# Designing a nanobody against a thioredoxin-like protein

The surface this nanobody covers spans helices, a strand and loops, mixing aromatic and aliphatic side chains with positively charged arginines. It belongs to a thioredoxin-like protein from Alphaproteobacteria.

Target sequence: MNRIITLLALTMAFALPAAGSRAAELVMFERPGCVWCARFDAEIAPIYAKTEESRVAPLRRVDLNGPLPADLAGIDPGVFTPTFVVVKDGREIGRIRGYPGDAFFFGLLDRILSSTGSEPARL

Starting nanobody: EVQLVESGGGLVQPGRSLTLSCAASGFTISFFALGWYRQAPGKQRELVAAIQDDLTYYADSVKGRFTISRDNAKNSIYLQMNSLRPEDTALYYCAAVSFDTNRKYWGQGTQVTVSS

Backbone model:
């Protein structure tokens, strides 16, 4: 009795890829020369990496003068710059159109990010 | 001419409710981030509530008591204020921020006084 075939069948059962949830991203759609993109760069960008929001959704910049990245093909960047979209697993969770100032921006962002986790853990 | 006109303020007892209204003219509110701010005497103006599309934000001091809403057909923004406290006493301002230009417009304010 040749048992080699049986052993080969068992080893294939361990080739499962890890299908974990990916971190969210804060996608900033921008253009060169955008005044409000520059305002965001002055007010928020220098501090964003130190915030709790960035730990959940790191900032990713996308220049609308170039091609849309393939992994964002399902995301409509809209017509305003900046436009911020929280993306998780290729899906839009929420967006902020324009840059409405730091208080509005973080207030709206925190609301969007609260929808990416369990409500009991999020509260 | 761009205008924001607040109304609905007044003197009320603690625990009562008020509805503030803000009528916008000279622009269409659907292209704006909209908010209510308040300023108590001797304090800085603070953001109380904001709305953009269907996304809402509330300051912690008013969560569960205040509700911001809008009616695009009436070009108006509202703040429903329930369970009012003396600490809510302030001049309340409506604000609108253009998505396109980021220009901010302010109303003249409506006074809310919560007092026994």
């Amino acid at each position: 009795m040749n048992r080699i075939i049986t052993l080969l069948a068992l080893t294939m059962a361990f080739a499962l890829p890890a299908a974990g949830s990916r971190a969210a991203e804060l996608v900033m759609f921008e253009r060169p020369g955008c005044v409000w993109c520059a305002r965001f760069d002055a007010e928020i960008a220098p501090i964003y990496a130190k915030t709790e929001e960035s730990r959940v959704a790191p900032l990713r910049r996308v220049d609308l003068n170039g091609p849309l990245p393939a992994d964002l093909a399902g995301i409509d960047p809209g017509v305003f710059t900046p436009t911020f979209v929280v993306v998780k697993d290729g899906r839009e969770i929420g967006r902020i159109r324009g840059y409405p100032g730091d208080a509005f921006f973080f207030g709206l962002l925190d609301r969007i990010l609260s929808s990416t986790g369990s409500e009991p853990a999020r509260l | 001419e761009v205008q924001l006109v607040e109304s609905g303020g007044g003197l009320v007892q603690p625990g009562r409710s008020l509805t503030l209204s803000c009528a916008a003219s000279g622009f269409t509110i659907s292209f704006f981030a909209l908010g209510w701010y308040r300023q108590a005497p001797g304090k800085q103006r603070e953001l109380v509530a904001a709305i953009q599309d269907d996304l809402t934000y509330y300051a912690d001091s008013v969560k569960g008591r205040f509700t911001i809403s809008r009616d695009n057909a009436k070009n108006s923004i509202y703040l429903q204020m329930n369970s009012l406290r003396p600490e809510d006493t302030a001049l309340y301002y409506c604000a609108a921020v253009s998505f396109d230009t980021n220009r901010k417009y302010w109303g003249q304010g409506t006074q809310v006084t919560v007092s026994s």

All structures and changes in binding here come from computation, not experiment. Residues are numbered sequentially along each chain, not by an antibody scheme. Each candidate makes swaps in the running best, initially the starting nanobody, whose binding loops are CDR1, CDR2 and CDR3.

## Candidate 1

What happens on swapping leucine 55 to glycine and asparagine 102 to proline?

Prediction: Binding is expected to stay about level, so the running best stands. In CDR2, Gly55 gives up most of leucine's packing against target Leu108, Arg111 and Ile112. In CDR3, Pro102 trades target Trp36 and Tyr99 for Val35. New contacts elsewhere with target Trp36 and Pro100 may compensate.

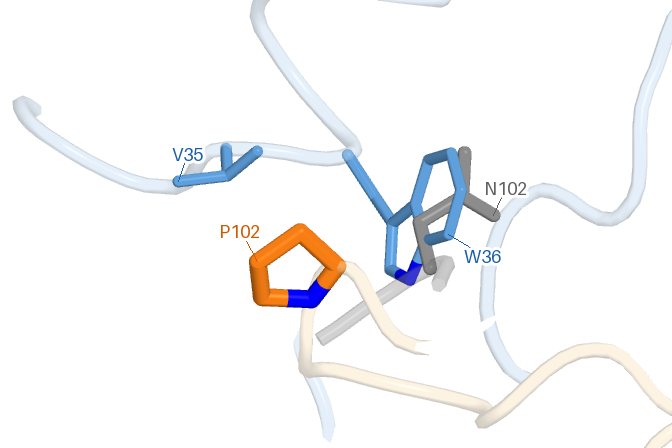
Asparagine 102 to proline near target Val35 and Trp36, with the old binder laid onto the new pose (old side chain gray, new orange, target blue). Here and below, any dashes link polar atoms that lie close in one sampled model; the description keeps to bonds found in a majority of the models.

## Candidate 2

How about glycine 35 to aspartate with asparagine 102 to tyrosine?

Prediction: The pair is expected to hurt badly and is dropped. No reliable complex emerges. CDR1's Gly35 grazes target Phe104, so aspartate might bury a charge beside that ring, though tyrosine could also be responsible.

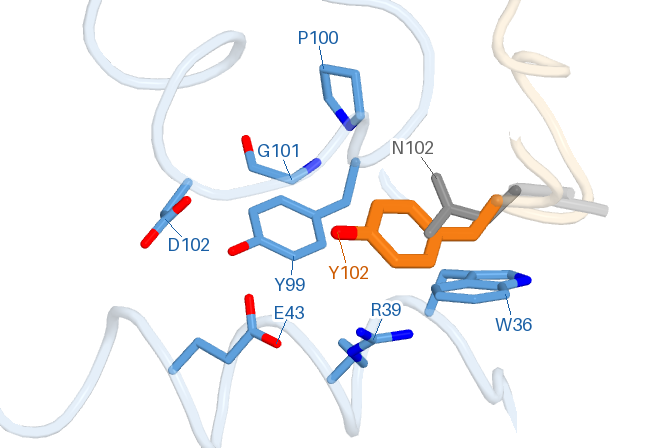
Asparagine 102 to tyrosine, laid onto the earlier pose near target Trp36 and Tyr99.

## Candidate 3

What follows from leucine 55 to aspartate and asparagine 102 to isoleucine?

Prediction: These swaps are expected to hurt greatly and are discarded. The binder's placement becomes uncertain. Aspartate plausibly suits the target's greasy Leu108 and Ile112 poorly, despite Arg111 nearby, but it is not tested alone.

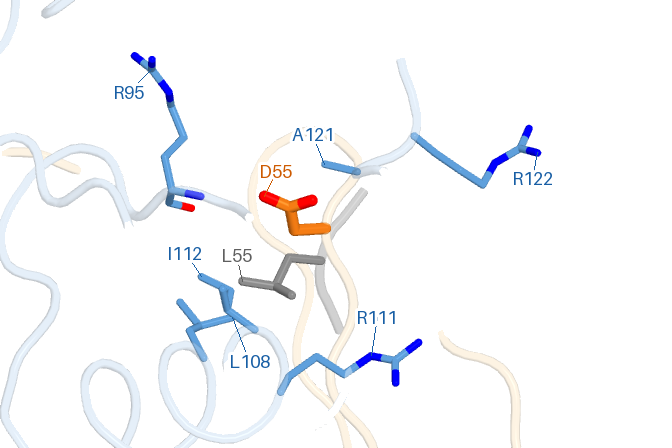
Leucine 55 to aspartate beside target Leu108, Arg111 and Ile112.

## Candidate 4

What does aspartate 100 to valine do?

Prediction: It is expected to hurt, so aspartate stays. This CDR3 residue rests against target Phe80, which might seem to invite a hydrophobic partner, yet valine yields no dependable pose. The contacts do not explain why.

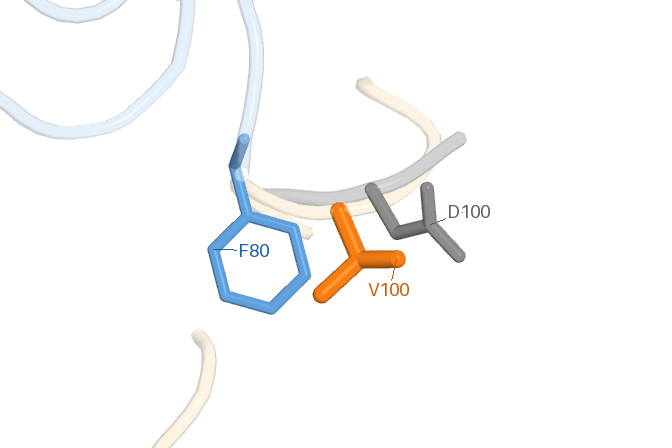
Aspartate 100 to valine next to target Phe80.

## Candidate 5

How does threonine 56 to isoleucine fare?

Prediction: Little difference is expected, and the running best is unchanged. In CDR2, a glancing contact with target Arg111 becomes a hydrogen bond from the binder's backbone. An added bond evidently need not improve predicted binding.

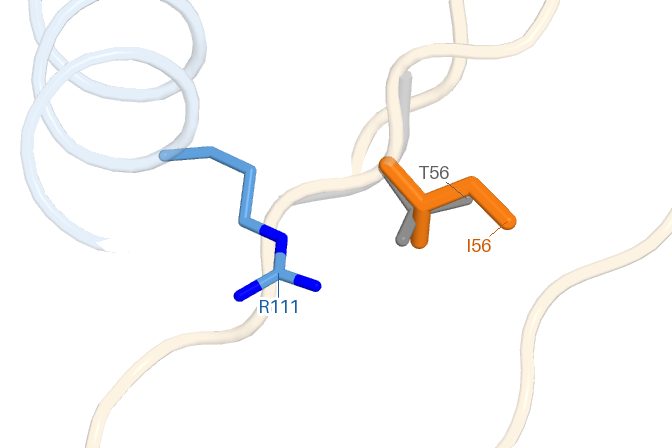
Threonine 56 to isoleucine beside target Arg111.

## Candidate 6

What comes of tyrosine 57 to leucine plus phenylalanine 99 to aspartate?

Prediction: Together they are expected to hurt severely, and neither is kept. Binder Tyr57 lies against target Gly107, and binder Phe99 against target Phe80 and Arg97. Without those rings no convincing pose appears, perhaps because too much packing surface is lost.

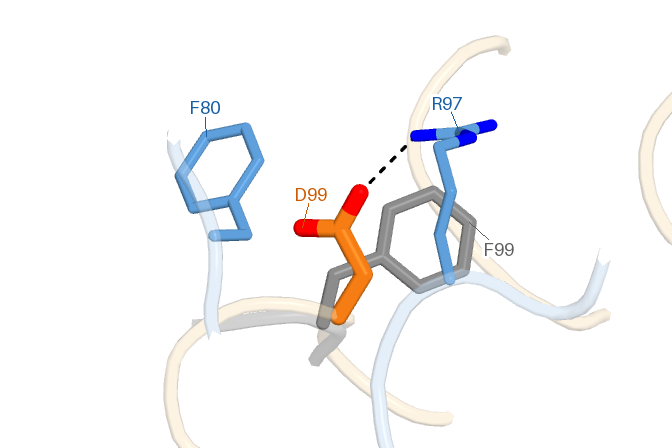
Phenylalanine 99 to aspartate near target Phe80 and Arg97.

## Candidate 7

What is the effect of glutamine 52 to tryptophan?

Prediction: The swap is expected to hurt sharply, so glutamine remains. From CDR2, it touches target Ile96, Arg97 and Leu108 and hydrogen bonds to the Arg97 backbone. Tryptophan leaves the pose unresolved, probably being too bulky to preserve that fit against the strand.

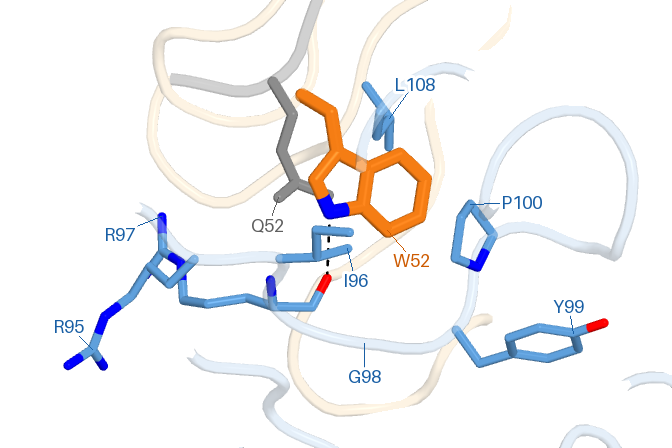
Glutamine 52 to tryptophan among target Ile96, Arg97 and Leu108.

## Candidate 8

What about asparagine 102 to isoleucine alone?

Prediction: This is expected to help, and it becomes the running best. Binder Ile102 loses asparagine's hydrogen bond to the backbone of target Tyr99, but keeps Trp36 and adds Val35. A branched hydrocarbon likely suits these nonpolar helix residues. The result also points toward Asp55 as the problem in candidate 3.

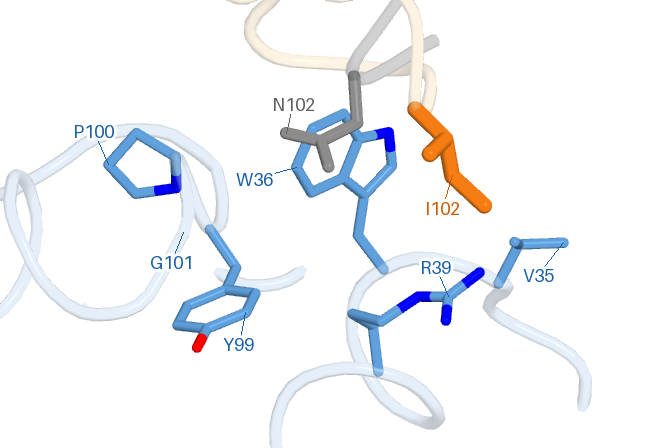
Asparagine 102 to isoleucine near target Val35, Trp36 and Tyr99.

## Candidate 9

How do threonine 101 to tyrosine and isoleucine 102 to phenylalanine play out?

Prediction: They are expected to hurt a great deal and are set aside. Both original residues meet target Trp36, binder Thr101 through a backbone hydrogen bond. Adjacent rings may crowd this spot, though there is no trustworthy pose to check.

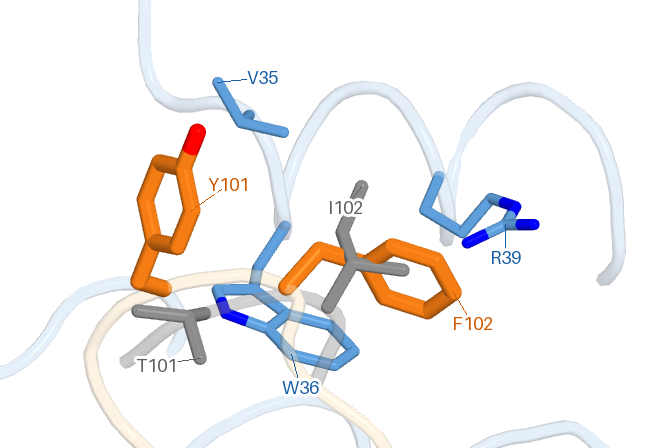
Threonine 101 to tyrosine and isoleucine 102 to phenylalanine by target Val35, Trp36 and Arg39.

## Candidate 10

What happens with phenylalanine 99 to methionine?

Prediction: On this running best, it is expected to hurt badly and is not adopted. The binder cannot be placed with confidence. In this setting, a flexible chain may brace CDR3 against target Phe80 and Arg97 less well than a ring.

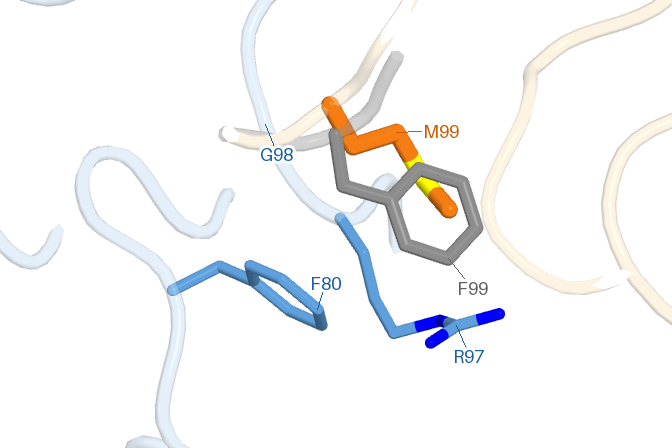
Phenylalanine 99 to methionine beside target Phe80, Arg97 and Gly98.

## Candidate 11

What do threonine 28 to aspartate and tyrosine 57 to tryptophan bring?

Prediction: The combination is expected to hurt, leaving the running best in place. Binder Trp57 keeps target Gly107, hydrogen bonds to its backbone and reaches Arg111. Position 28, in CDR1, has no stable contact before or after. These contacts do not account for the decline.

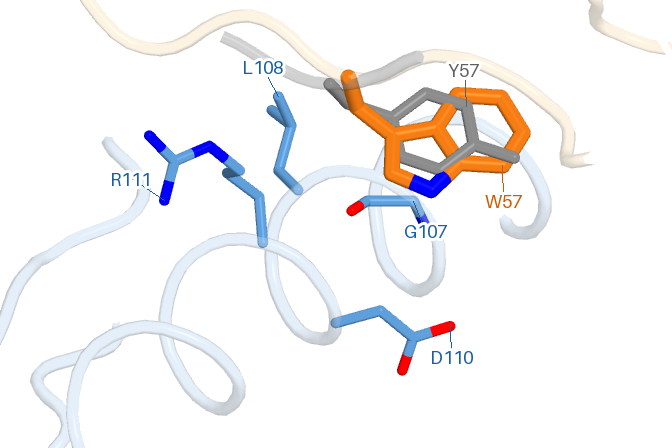
Tyrosine 57 to tryptophan near target Gly107 and Arg111.

## Candidate 12

How about leucine 55 to isoleucine with phenylalanine 99 to methionine?

Prediction: This pair is expected to hurt heavily and is dropped. No credible pose shows whether binder Ile55 still fits against target Leu108, Arg111 and Ile112. Methionine alone does similar damage in this background, so isoleucine cannot be judged.

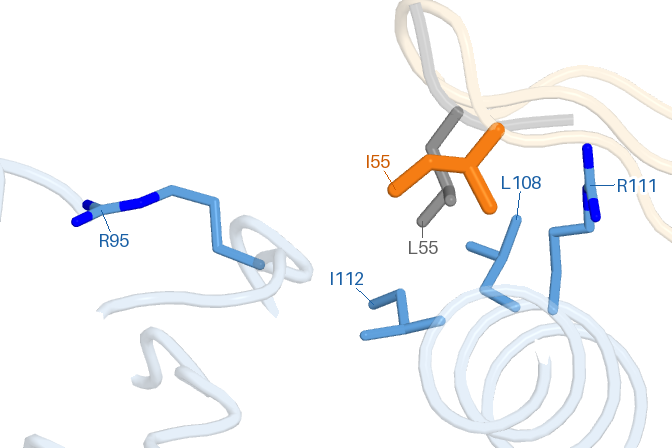
Leucine 55 to isoleucine by target Leu108, Arg111 and Ile112.

## Candidate 13

What results from alanine 33 to threonine and threonine 56 to isoleucine?

Prediction: The swaps are expected to help greatly, and both join the running best. In CDR1, Thr33 keeps target Phe104 and adds Pro100, while binder Ile56 makes its backbone hydrogen bond to target Arg111. Binder Ala95 and Val97 now reach target Phe104, and framework Tyr37 reaches target Ala103.

Threonine's modest extra bulk may tighten this cluster. Ile56 alone is neutral in candidate 5, which suggests a role for Thr33, but the two could act together.

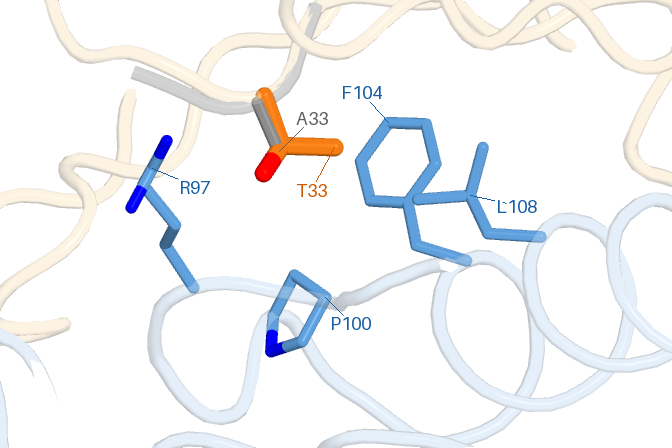
Alanine 33 to threonine near target Pro100 and Phe104.

## Candidate 14

Where do alanine 50 to glycine and aspartate 53 to tyrosine lead?

Prediction: These CDR2 swaps are expected to hurt severely and are rejected. Binder Gly50 nearly loses target Phe104, and binder Tyr53 replaces a salt bridge to target Arg97 with simple packing. The pose shifts, undoing the contacts just gained by binder Tyr37, Ala95 and Val97. The missing methyl, the missing charge or both could be responsible.

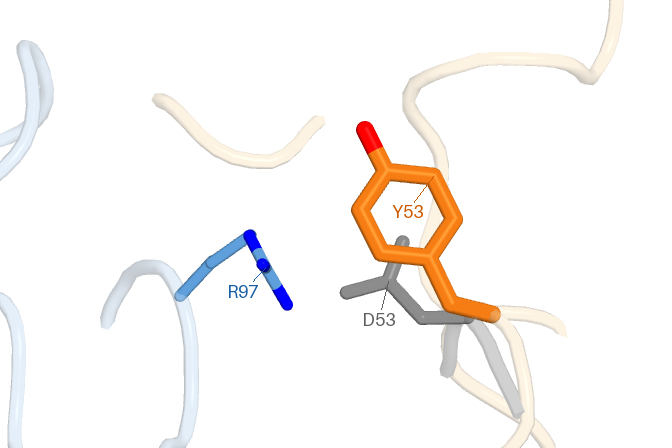
Aspartate 53 to tyrosine beside target Arg97.

## Candidate 15

What happens on combining tyrosine 57 to tryptophan with phenylalanine 99 to methionine?

Prediction: The pair is expected to help and is carried forward. Binder Trp57 again hydrogen bonds to the backbone of target Gly107 and leans on Arg111, while binder Met99 retains target Phe80 and Arg97. Elsewhere, binder Phe31 meets target Phe80, and the backbone of binder Ser98 bonds to target Trp36.

Both swaps appear in earlier setbacks. Their pairing, or the presence of Thr33 and Ile56, may let them settle differently here.

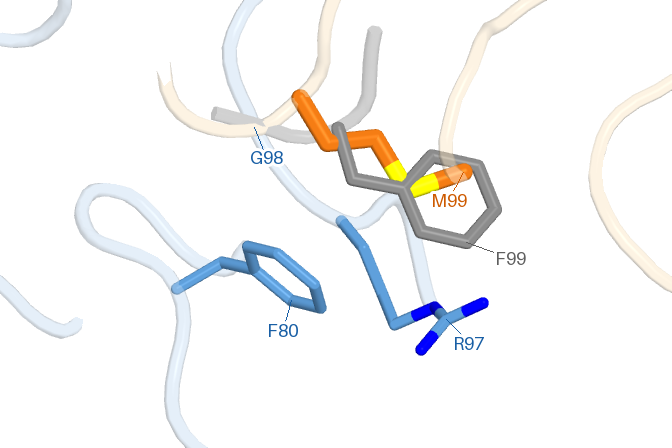
Phenylalanine 99 to methionine with target Phe80, Arg97 and Gly98.

## Candidate 16

How do leucine 55 to valine and isoleucine 102 to glutamine fare?

Prediction: They are expected to neither help nor hurt appreciably, so the running best holds. Binder Val55 preserves leucine's contacts. Binder Gln102 keeps target Trp36 and exchanges Val35 for Tyr99. Binder Gln52 gains target Leu108 as binder Val97 and Ser98 lose target Trp36, changes that may cancel.

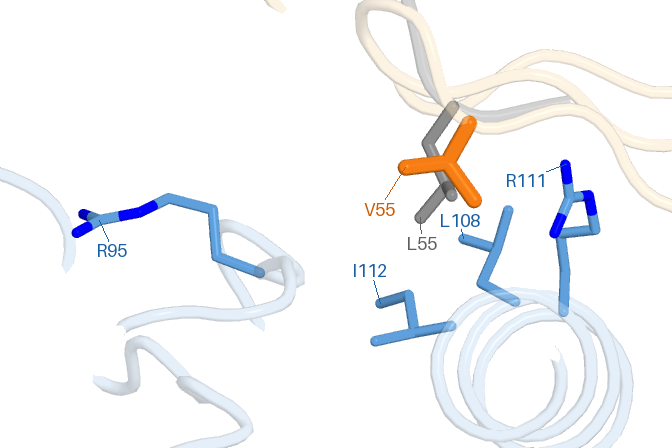
Leucine 55 to valine near target Leu108, Arg111 and Ile112.

## What this target wants

The overall best is candidate 15, which carries Thr33, Ile56, Trp57, Met99 and Ile102. It has a confidently modelled interface and is predicted to bind far better than the start.

Final sequence: EVQLVESGGGLVQPGRSLTLSCAASGFTISFFTLGWYRQAPGKQRELVAAIQDDLIWYADSVKGRFTISRDNAKNSIYLQMNSLRPEDTALYYCAAVSMDTIRKYWGQGTQVTVSS

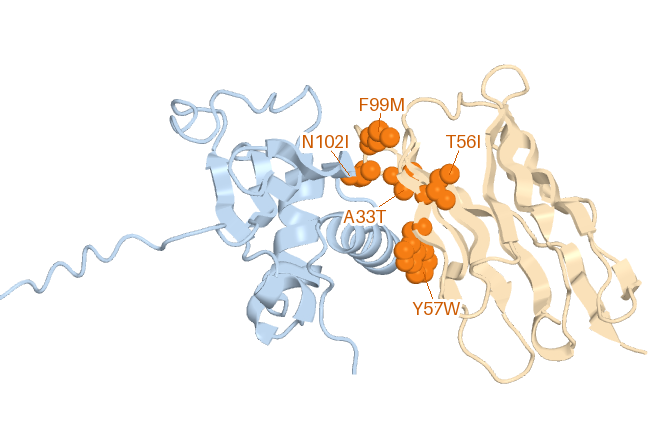
The whole final complex, with the target pale blue, the binder pale orange and side chains that differ from the start as orange spheres.

The predictions favor close packing around target Phe104, supplied by compact side chains at binder positions 33, 50, 95 and 97 alongside framework Tyr37 and Leu47. Target Arg97 seems to want polar partners: binder Gln52 for its backbone and Asp53 for its charge.

On the binder, leucine or valine at 55 fits the target helix, where the Ile56 backbone and an aromatic ring at 57 add contacts. Isoleucine at 102 suits target Val35 and Trp36. Position 99 favors a sizable nonpolar side chain against target Phe80, with methionine succeeding only in the design that also has Thr33, Ile56 and Trp57.

The predictions argue against tryptophan at binder position 52 and valine at 100. Less certainly, because the swaps come in pairs, they discourage aspartate at 35, 55 or 99, aromatic rings at 101 and 102, and giving up Ala50 and Asp53.